# Designing a nanobody against a TfoX family protein

Our target is a TfoX family protein from Hyphomicrobiales, possibly just one domain of it: MFGGAGVYCDGLMFGLVAGEVLYFRVDAGNGAAFAAEGLEPFTYQARGRDVVLPYRRVPERLFDDPDEMTAWAREALAAARRAAARRRPRHGRSRP

Our starting nanobody, numbered sequentially like the target, is: QVQLQESGGGLVQAGGSLRLSCAASRSFSNVLELNWYRQPPGMQRELVATIIVDEDPSYADSVKGRFTISRDRARNTVYLQMNSLKPEDTGVYYCNAVGFREGSSHPEEYWGQGTQVTVSS

Folding the sequences together gives this model.
């Protein structure tokens, strides 16, 4: 995987860096904390359309607080793991 | 500057299979979208298959169940496996990517030059 833009754990992207801004993965499980601080989502334009990804800017204070940064990163990784679990379809049969 | 190069096109009989490859000339920092388009003779370019980061692949209705897009991160290559080919699949197939170029802070869009696929009946 190329460096710079994606932040990964165990092959799962849970963050990204763009324009020197760090974004963390969000879903319903951790999104309230981001909304409470008015943190904007990552967006880009491609093929004439706006694309909004489920990543939101982190609070600037995290860069001065390693314990809080770690806590937020863990929640972002949990969100990435929930998303990965939803992408792996269950094919119905139990296997012995 | 990043360039995409498709390969694997050719002439094949209906019912046959082809695998297209799209290789980047240099590494992206991170890839956000990988797409395959095709342009049938005399028609406009149309989207065939898409991978958006953190999403399942998606396909045009006309190719669902027959085509599979996949990615090899280690080789910086995207593939289009095309099975059960029909004459209407004939056209020029283009690779398209959106991602960060090394040293760039903004996502950029890249197109390959295309590879011809001809399906004879």
């Amino acid at each position: 995987m190329f460096g710079g833009a994606g932040v990964y754990c165990d092959g799962l992207m849970f963050g990204l860096v763009a324009g020197e801004v760090l974004y963390f993965r969000v879903d319903a499980g951790n999104g309230a904390a981001f909304a409470a601080e008015g943190l904007e989502p990552f967006t880009y334009q491609a093929r004439g359309r706006d694309v909004v990804l489920p990543y939101r800017r982190v609070p600037e204070r995290l860069f001065d607080d390693p314990d809080e940064m770690t806590a937020w990163a863990r929640e972002a990784l949990a969100a990435a793991r929930r998303a990965a679990a939803r992408r792996r379809p269950r094919h119905g049969r139990s296997r012995p | 500057q990043v360039q995409l190069q498709e390969s694997g096109g050719g002439l094949v009989q209906a019912g046959g299979s082809l695998r297209l490859s799209c290789a980047a000339s240099r590494s992206f920092s991170n890839v956000l979208e990988l797409n395959w388009y095709r342009q049938p003779p005399g028609m406009q370019r149309e989207l065939v298959a898409t991978i958006i980061v953190d999403e399942d692949p998606s396909y045009a209705d006309s190719v669902k169940g027959r085509f599979t897009i996949s990615r090899d991160r280690a080789r910086n290559t995207v593939y289009l496996q095309m099975n059960s080919l029909k004459p209407e699949d004939t056209g020029v197939y283009y690779c398209n990517a959106v991602g960060f170029r090394e040293g760039s802070s903004h996502p950029e869009e890249y197109w390959g030059q295309g590879t011809q696929v001809t399906v004879s009946s």

Every structure and outcome here is a model prediction, and experiments might disagree.

## 1. L32A+N35Q

L32A+N35Q is expected to weaken binding sharply. In the binder's CDR1, L32 rests against target Y44, while N35 has no lasting contact. The variant cannot be placed reliably. Alanine may be too small to reach the ring, though either substitution could be responsible.

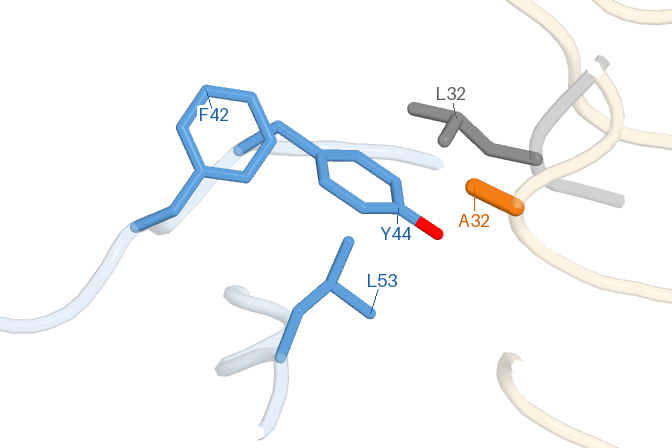
L32A is shown near target F42, Y44 and L53, with the old side chain gray, the new one orange and target residues blue. Each close-up shows one of several predicted models, with close polar atoms joined by dashes; only those that persist from model to model count as bonds in the text.

## 2. L32Y+S105G

Next comes L32Y+S105G, predicted to bind more loosely than the working design. Tyrosine puts a bulky, polar-tipped ring where leucine meets target Y44, and glycine replaces a CDR3 serine that grazes target A18 and G19. The binding position becomes uncertain, so crowding is only a guess.

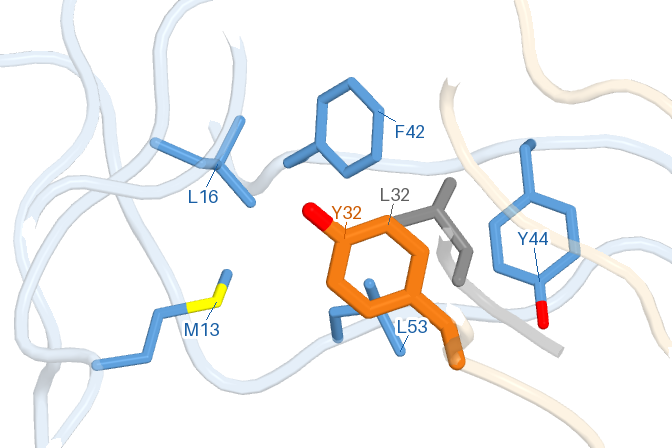
L32Y is shown with target M13, L16, F42, Y44 and L53.

## 3. N35D+F100R

Per the model, binding after N35D+F100R moves downward. In CDR3, F100 lies against target A5, A18 and F42, a nonpolar patch that probably suits arginine poorly. But position 35 also gains a charge, and no dependable arrangement emerges.

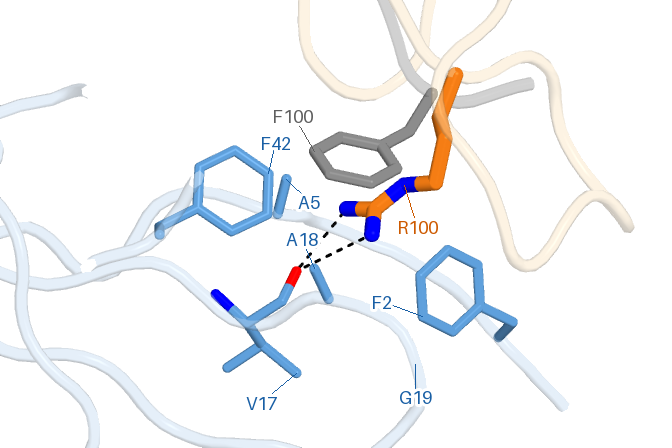
F100R is shown near target A5, A18 and F42.

## 4. S27Q+F28Y

S27Q+F28Y leaves us with about as good a predicted binder. Neither CDR1 position holds the target, before or after. Elsewhere, binder S29 gains a hydrogen bond to target G4's backbone, while binder E33 loses its salt bridge to target R49.

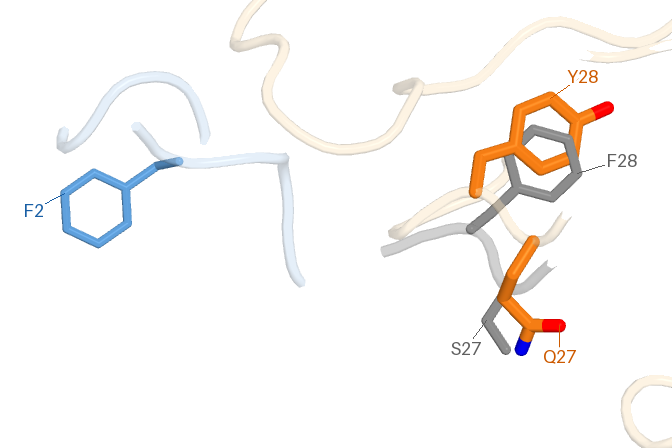
S27Q+F28Y is shown with target F2.

## 5. N30R+N35Y

The N30R+N35Y variant loses a great deal of predicted affinity. N30, in CDR1, only brushes target A5 and G6, and the new complex is too uncertain to read. All three replacements of N35 have accompanied such uncertainty, so it may support the binder's own shape, although it never changes alone.

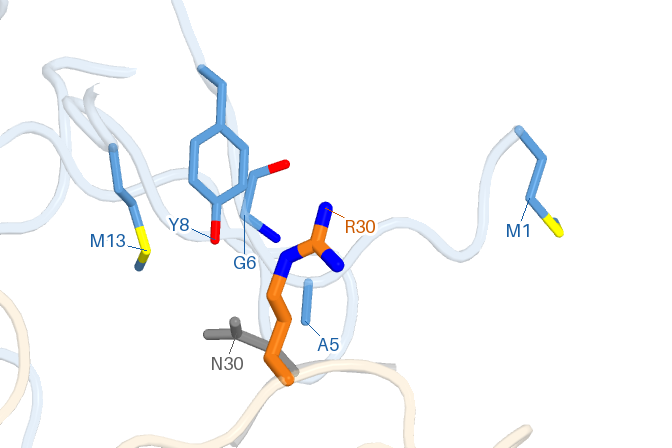
N30R is shown near target A5, G6, Y8 and M13.

## 6. N30L+S104G

With N30L+S104G, the modelled complex forms much more readily. Leucine turns a glancing contact into nonpolar packing against target A5 and M13. In CDR3, where S104 had no stable partner, G104 hydrogen-bonds to target G4, backbone to backbone. Binder S29 also bonds to G4's backbone. Either substitution may contribute, and both enter the working design.

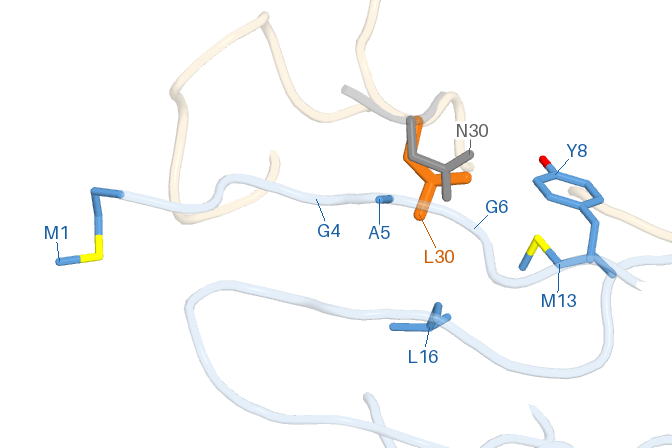
N30L is shown near target G4, A5 and M13.

## 7. E33Q+V98I

E33Q+V98I is expected to improve binding. In CDR1, glutamine keeps glutamate's hydrogen bond and packing with target Y44, but gives up the salt bridge it now makes with target R47, so that charge seems dispensable. In CDR3, isoleucine's extra carbon extends the contact from Y44 to target A46, plausibly filling space. We carry both forward.

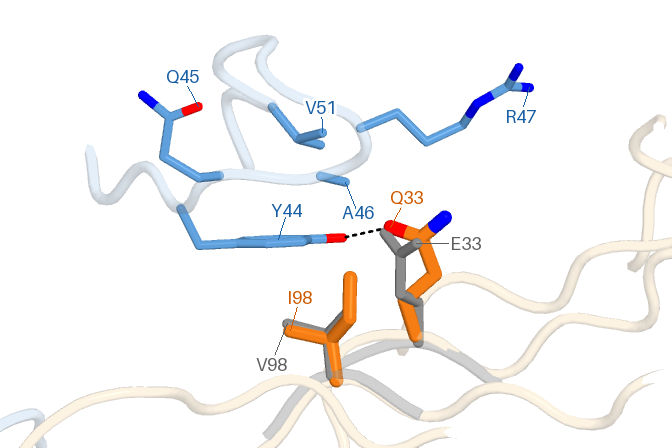
E33Q+V98I is shown near target Y44, A46 and R47.

## 8. E55D+F100L

Now we evaluate E55D+F100L, and the prediction is looser binding. Shortening E55 in CDR2 removes only faint contacts with target R25 and R87. Leucine at 100 still touches target G4 and A18 but misses F42. Losing that aromatic pairing is a plausible cause, though binder D56 also loses its bond to target R88's backbone.

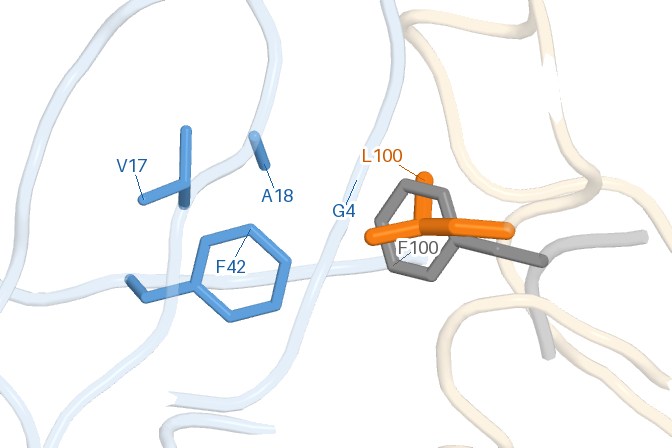
F100L is shown with target G4, V17, A18 and F42.

## 9. E102R+H106S

After E102R+H106S, computed binding moves neither up nor down appreciably. Neither CDR3 position engages the target in either version, which may be why even a charge reversal passes unnoticed.

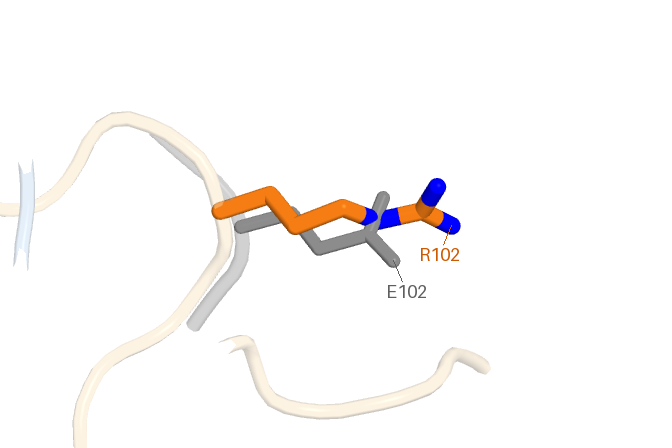
E102R is shown, with no target residue near enough to draw.

## 10. L32W+V53A

L32W+V53A leaves the nanobody a far weaker predicted binder. By now L32 sits against both target F42 and Y44, and V53 in CDR2 touches target M13. The variant has no trustworthy placement. Tryptophan may overfill one spot, or alanine may underfill the other.

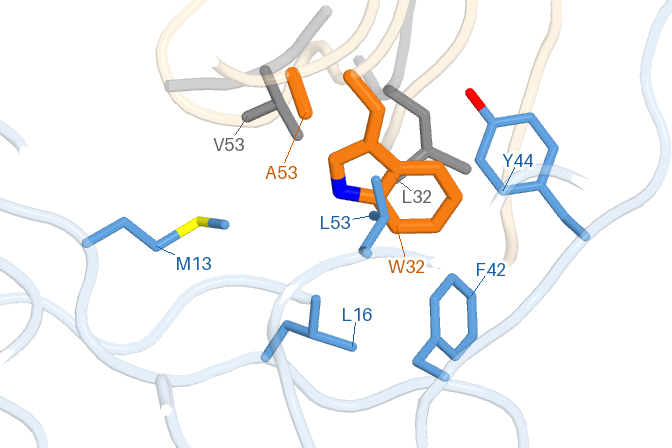
L32W+V53A is shown near target M13, F42 and Y44.

## 11. Q33H+G104S

The Q33H+G104S variant loses much of its modelled affinity. Histidine preserves the hydrogen bond to target Y44 but not the packing. Restoring serine at 104 loses the backbone bond to target G4, leaving only a light touch along F2, G3 and G4. Either loss could matter.

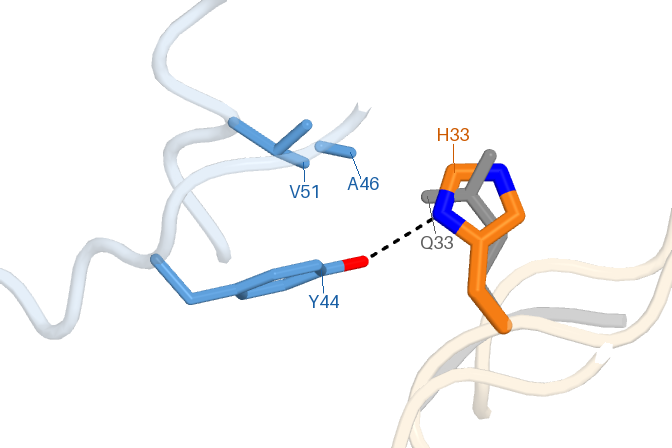
Q33H is shown with target Y44, A46 and V51.

## 12. V53I+D56N

Upon V53I+D56N, the complex is predicted to form about as readily. Isoleucine keeps target M13 and also reaches target L53. Asparagine, also in CDR2, stays against target R87 but drops aspartate's packing and backbone bond with R88. The effects may cancel, or both may be small, and we keep the working design.

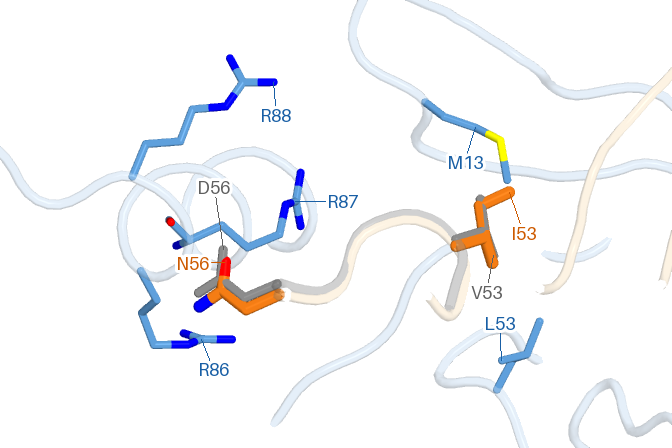
V53I+D56N is shown near target M13, L53, R87 and R88.

## 13. L30S+G104F

L30S+G104F is expected to weaken binding greatly. Serine trades leucine's packing with target A5 and M13 for hydrogen bonds to target Y8 and G6's backbone. F104 retains the backbone bond to target G4, so that bond does not require glycine. Farther away, binder D54 loses its links to target R25 and Y55, suggesting a wider shift.

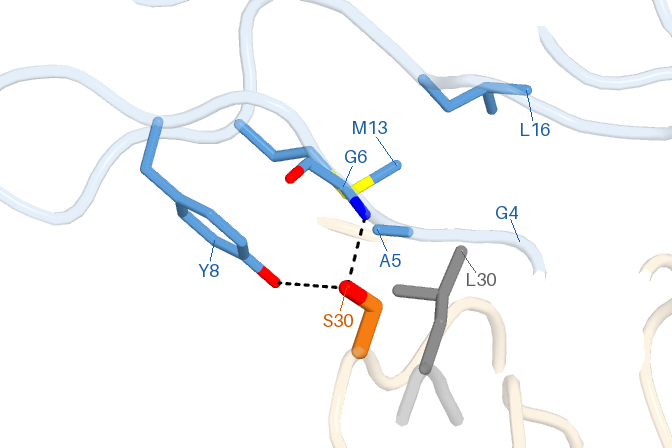
L30S is shown near target A5, G6, Y8 and M13.

## 14. D54N+I98F

We turn to D54N+I98F, a much looser binder in the model. Asparagine keeps this CDR2 position's hydrogen bonds to target Y55 and R87, but lacks the charge for aspartate's salt bridge to target R25. That is a likely cost. Phenylalanine at 98 still meets target Y44 and A46, though its bulk could explain why binder Q33 stops packing against Y44.

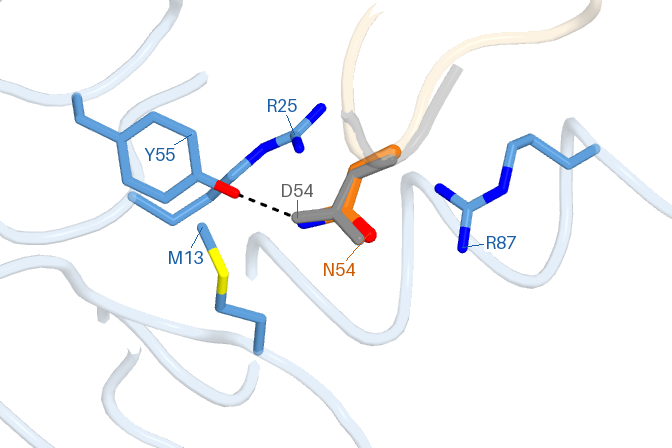
D54N is shown with target M13, R25, Y55 and R87.

## 15. S29D+D56Y

According to the model, S29D+D56Y moves binding downward. Aspartate at 29 forfeits serine's hydrogen bond to target G4's backbone. Tyrosine at 56 stops packing against target R88, yet bonds to the backbone of R86, R87 and R88. Notice that extra hydrogen bonds need not add up to a better design.

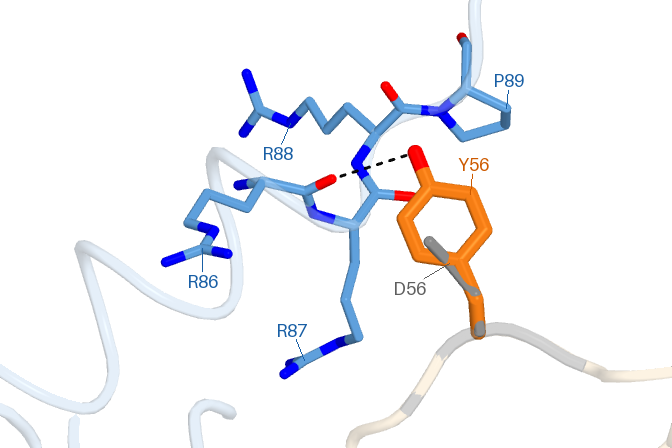
D56Y is shown with target R86, R87, R88 and P89.

## 16. S29A+L30S

S29A+L30S leaves a much weaker binder, by prediction. Alanine has no hydroxyl to offer target G4 and merely skims target Y8. S30 again swaps nonpolar packing for bonds to target G6 and Y8. Both L30S variants fare badly, which suggests that leucine's packing matters, though each carries a second substitution.

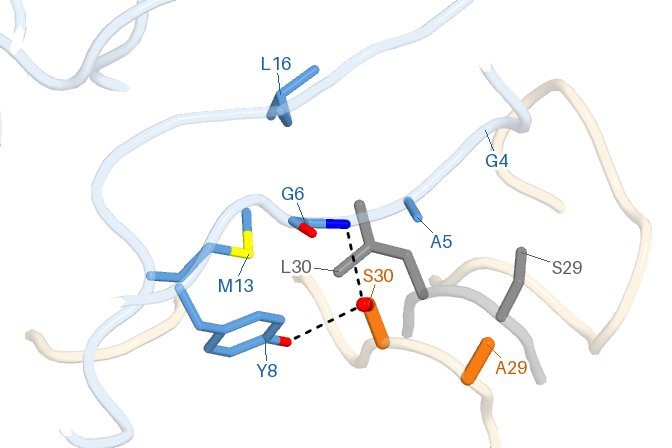
S29A+L30S is shown near target G4, A5, G6, Y8 and M13.

## 17. L32M+I98V

The L32M+I98V variant loses predicted affinity. Methionine keeps leucine's contacts with target F42 and Y44, while valine no longer reaches target A46. Binder L30 also slips off target M13. The result fits a benefit from I98, but methionine's greater flexibility could carry a cost too.

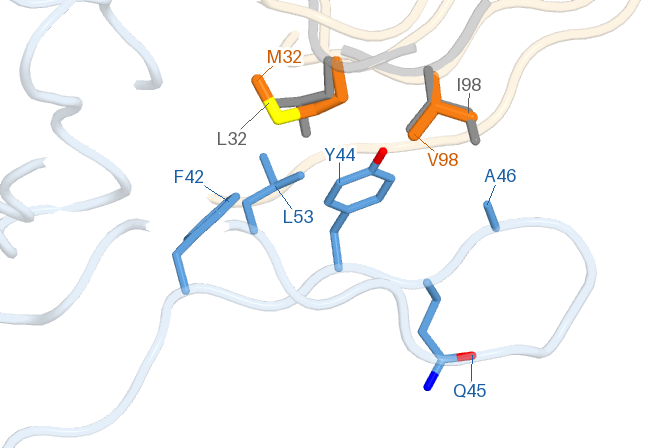
L32M+I98V is shown near target F42, Y44 and A46.

## 18. Q33F+D54Q

With Q33F+D54Q, the computed complex forms far less readily. Phenylalanine spreads across target Y44, V51 and L53 but cannot keep glutamine's hydrogen bond, and binder L32 and I98 lose contact with target Y44 and A46, respectively. Q54 touches target M13 and bonds to R87, but loses both the R25 salt bridge and the Y55 bond. Again, neutralizing D54 accompanies a large drop.

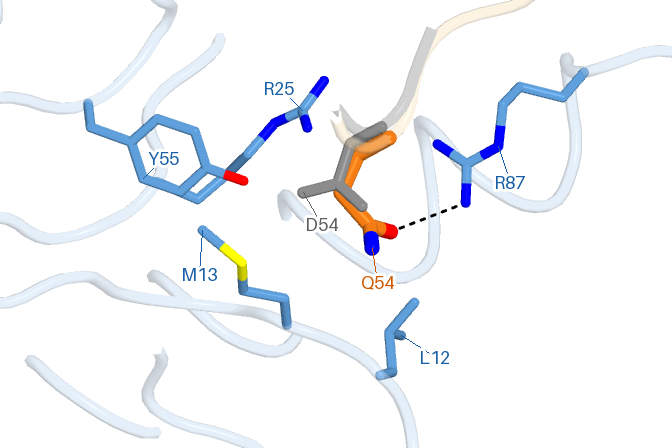
D54Q is shown near target M13, R25, Y55 and R87.

## What this target wants

The best design comes from trial 7. It carries N30L+S104G+E33Q+V98I and is predicted to bind far better than the start, with a confidently modelled interface: QVQLQESGGGLVQAGGSLRLSCAASRSFSLVLQLNWYRQPPGMQRELVATIIVDEDPSYADSVKGRFTISRDRARNTVYLQMNSLKPEDTGVYYCNAIGFREGGSHPEEYWGQGTQVTVSS

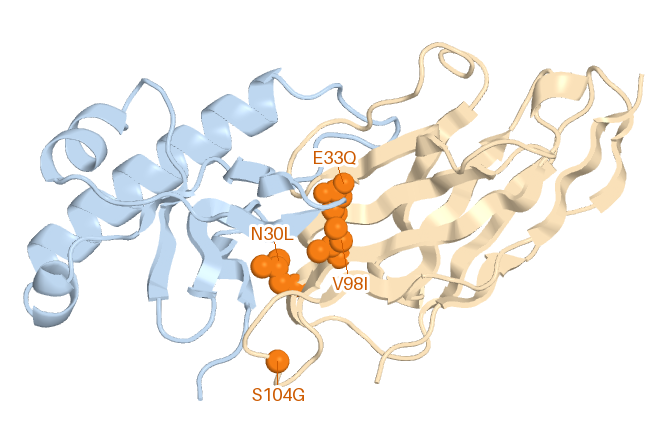
The whole final complex is shown with the target pale blue, the binder pale orange and the side chains that differ from the start as orange spheres.

Since the substitutions came in pairs, preferences at single positions are inferences. The predictions favor well-fitted nonpolar side chains on the binder: L30 against target A5 and M13, L32 against F42 and Y44, I98 against Y44 and A46, and an aromatic F100 against A18 and F42. Binder position 53 appears to accept valine or isoleucine beside target M13.

They also favor a few specific polar contacts. Binder D54 supplies a negative charge for target R25, Q33 both bonds to and lies against target Y44, and S29 and G104 hold target G4's backbone. Binder D56 adds contacts with target R87 and R88, and framework Y37 with target R47. Binder positions 27, 28, 102 and 106 look tolerant.

The predictions argue against neutralizing D54, making position 30 polar, placing rings at 32 or 33, or replacing S29, N35 or F100. Above all, they discourage trading snug nonpolar packing for additional hydrogen bonds.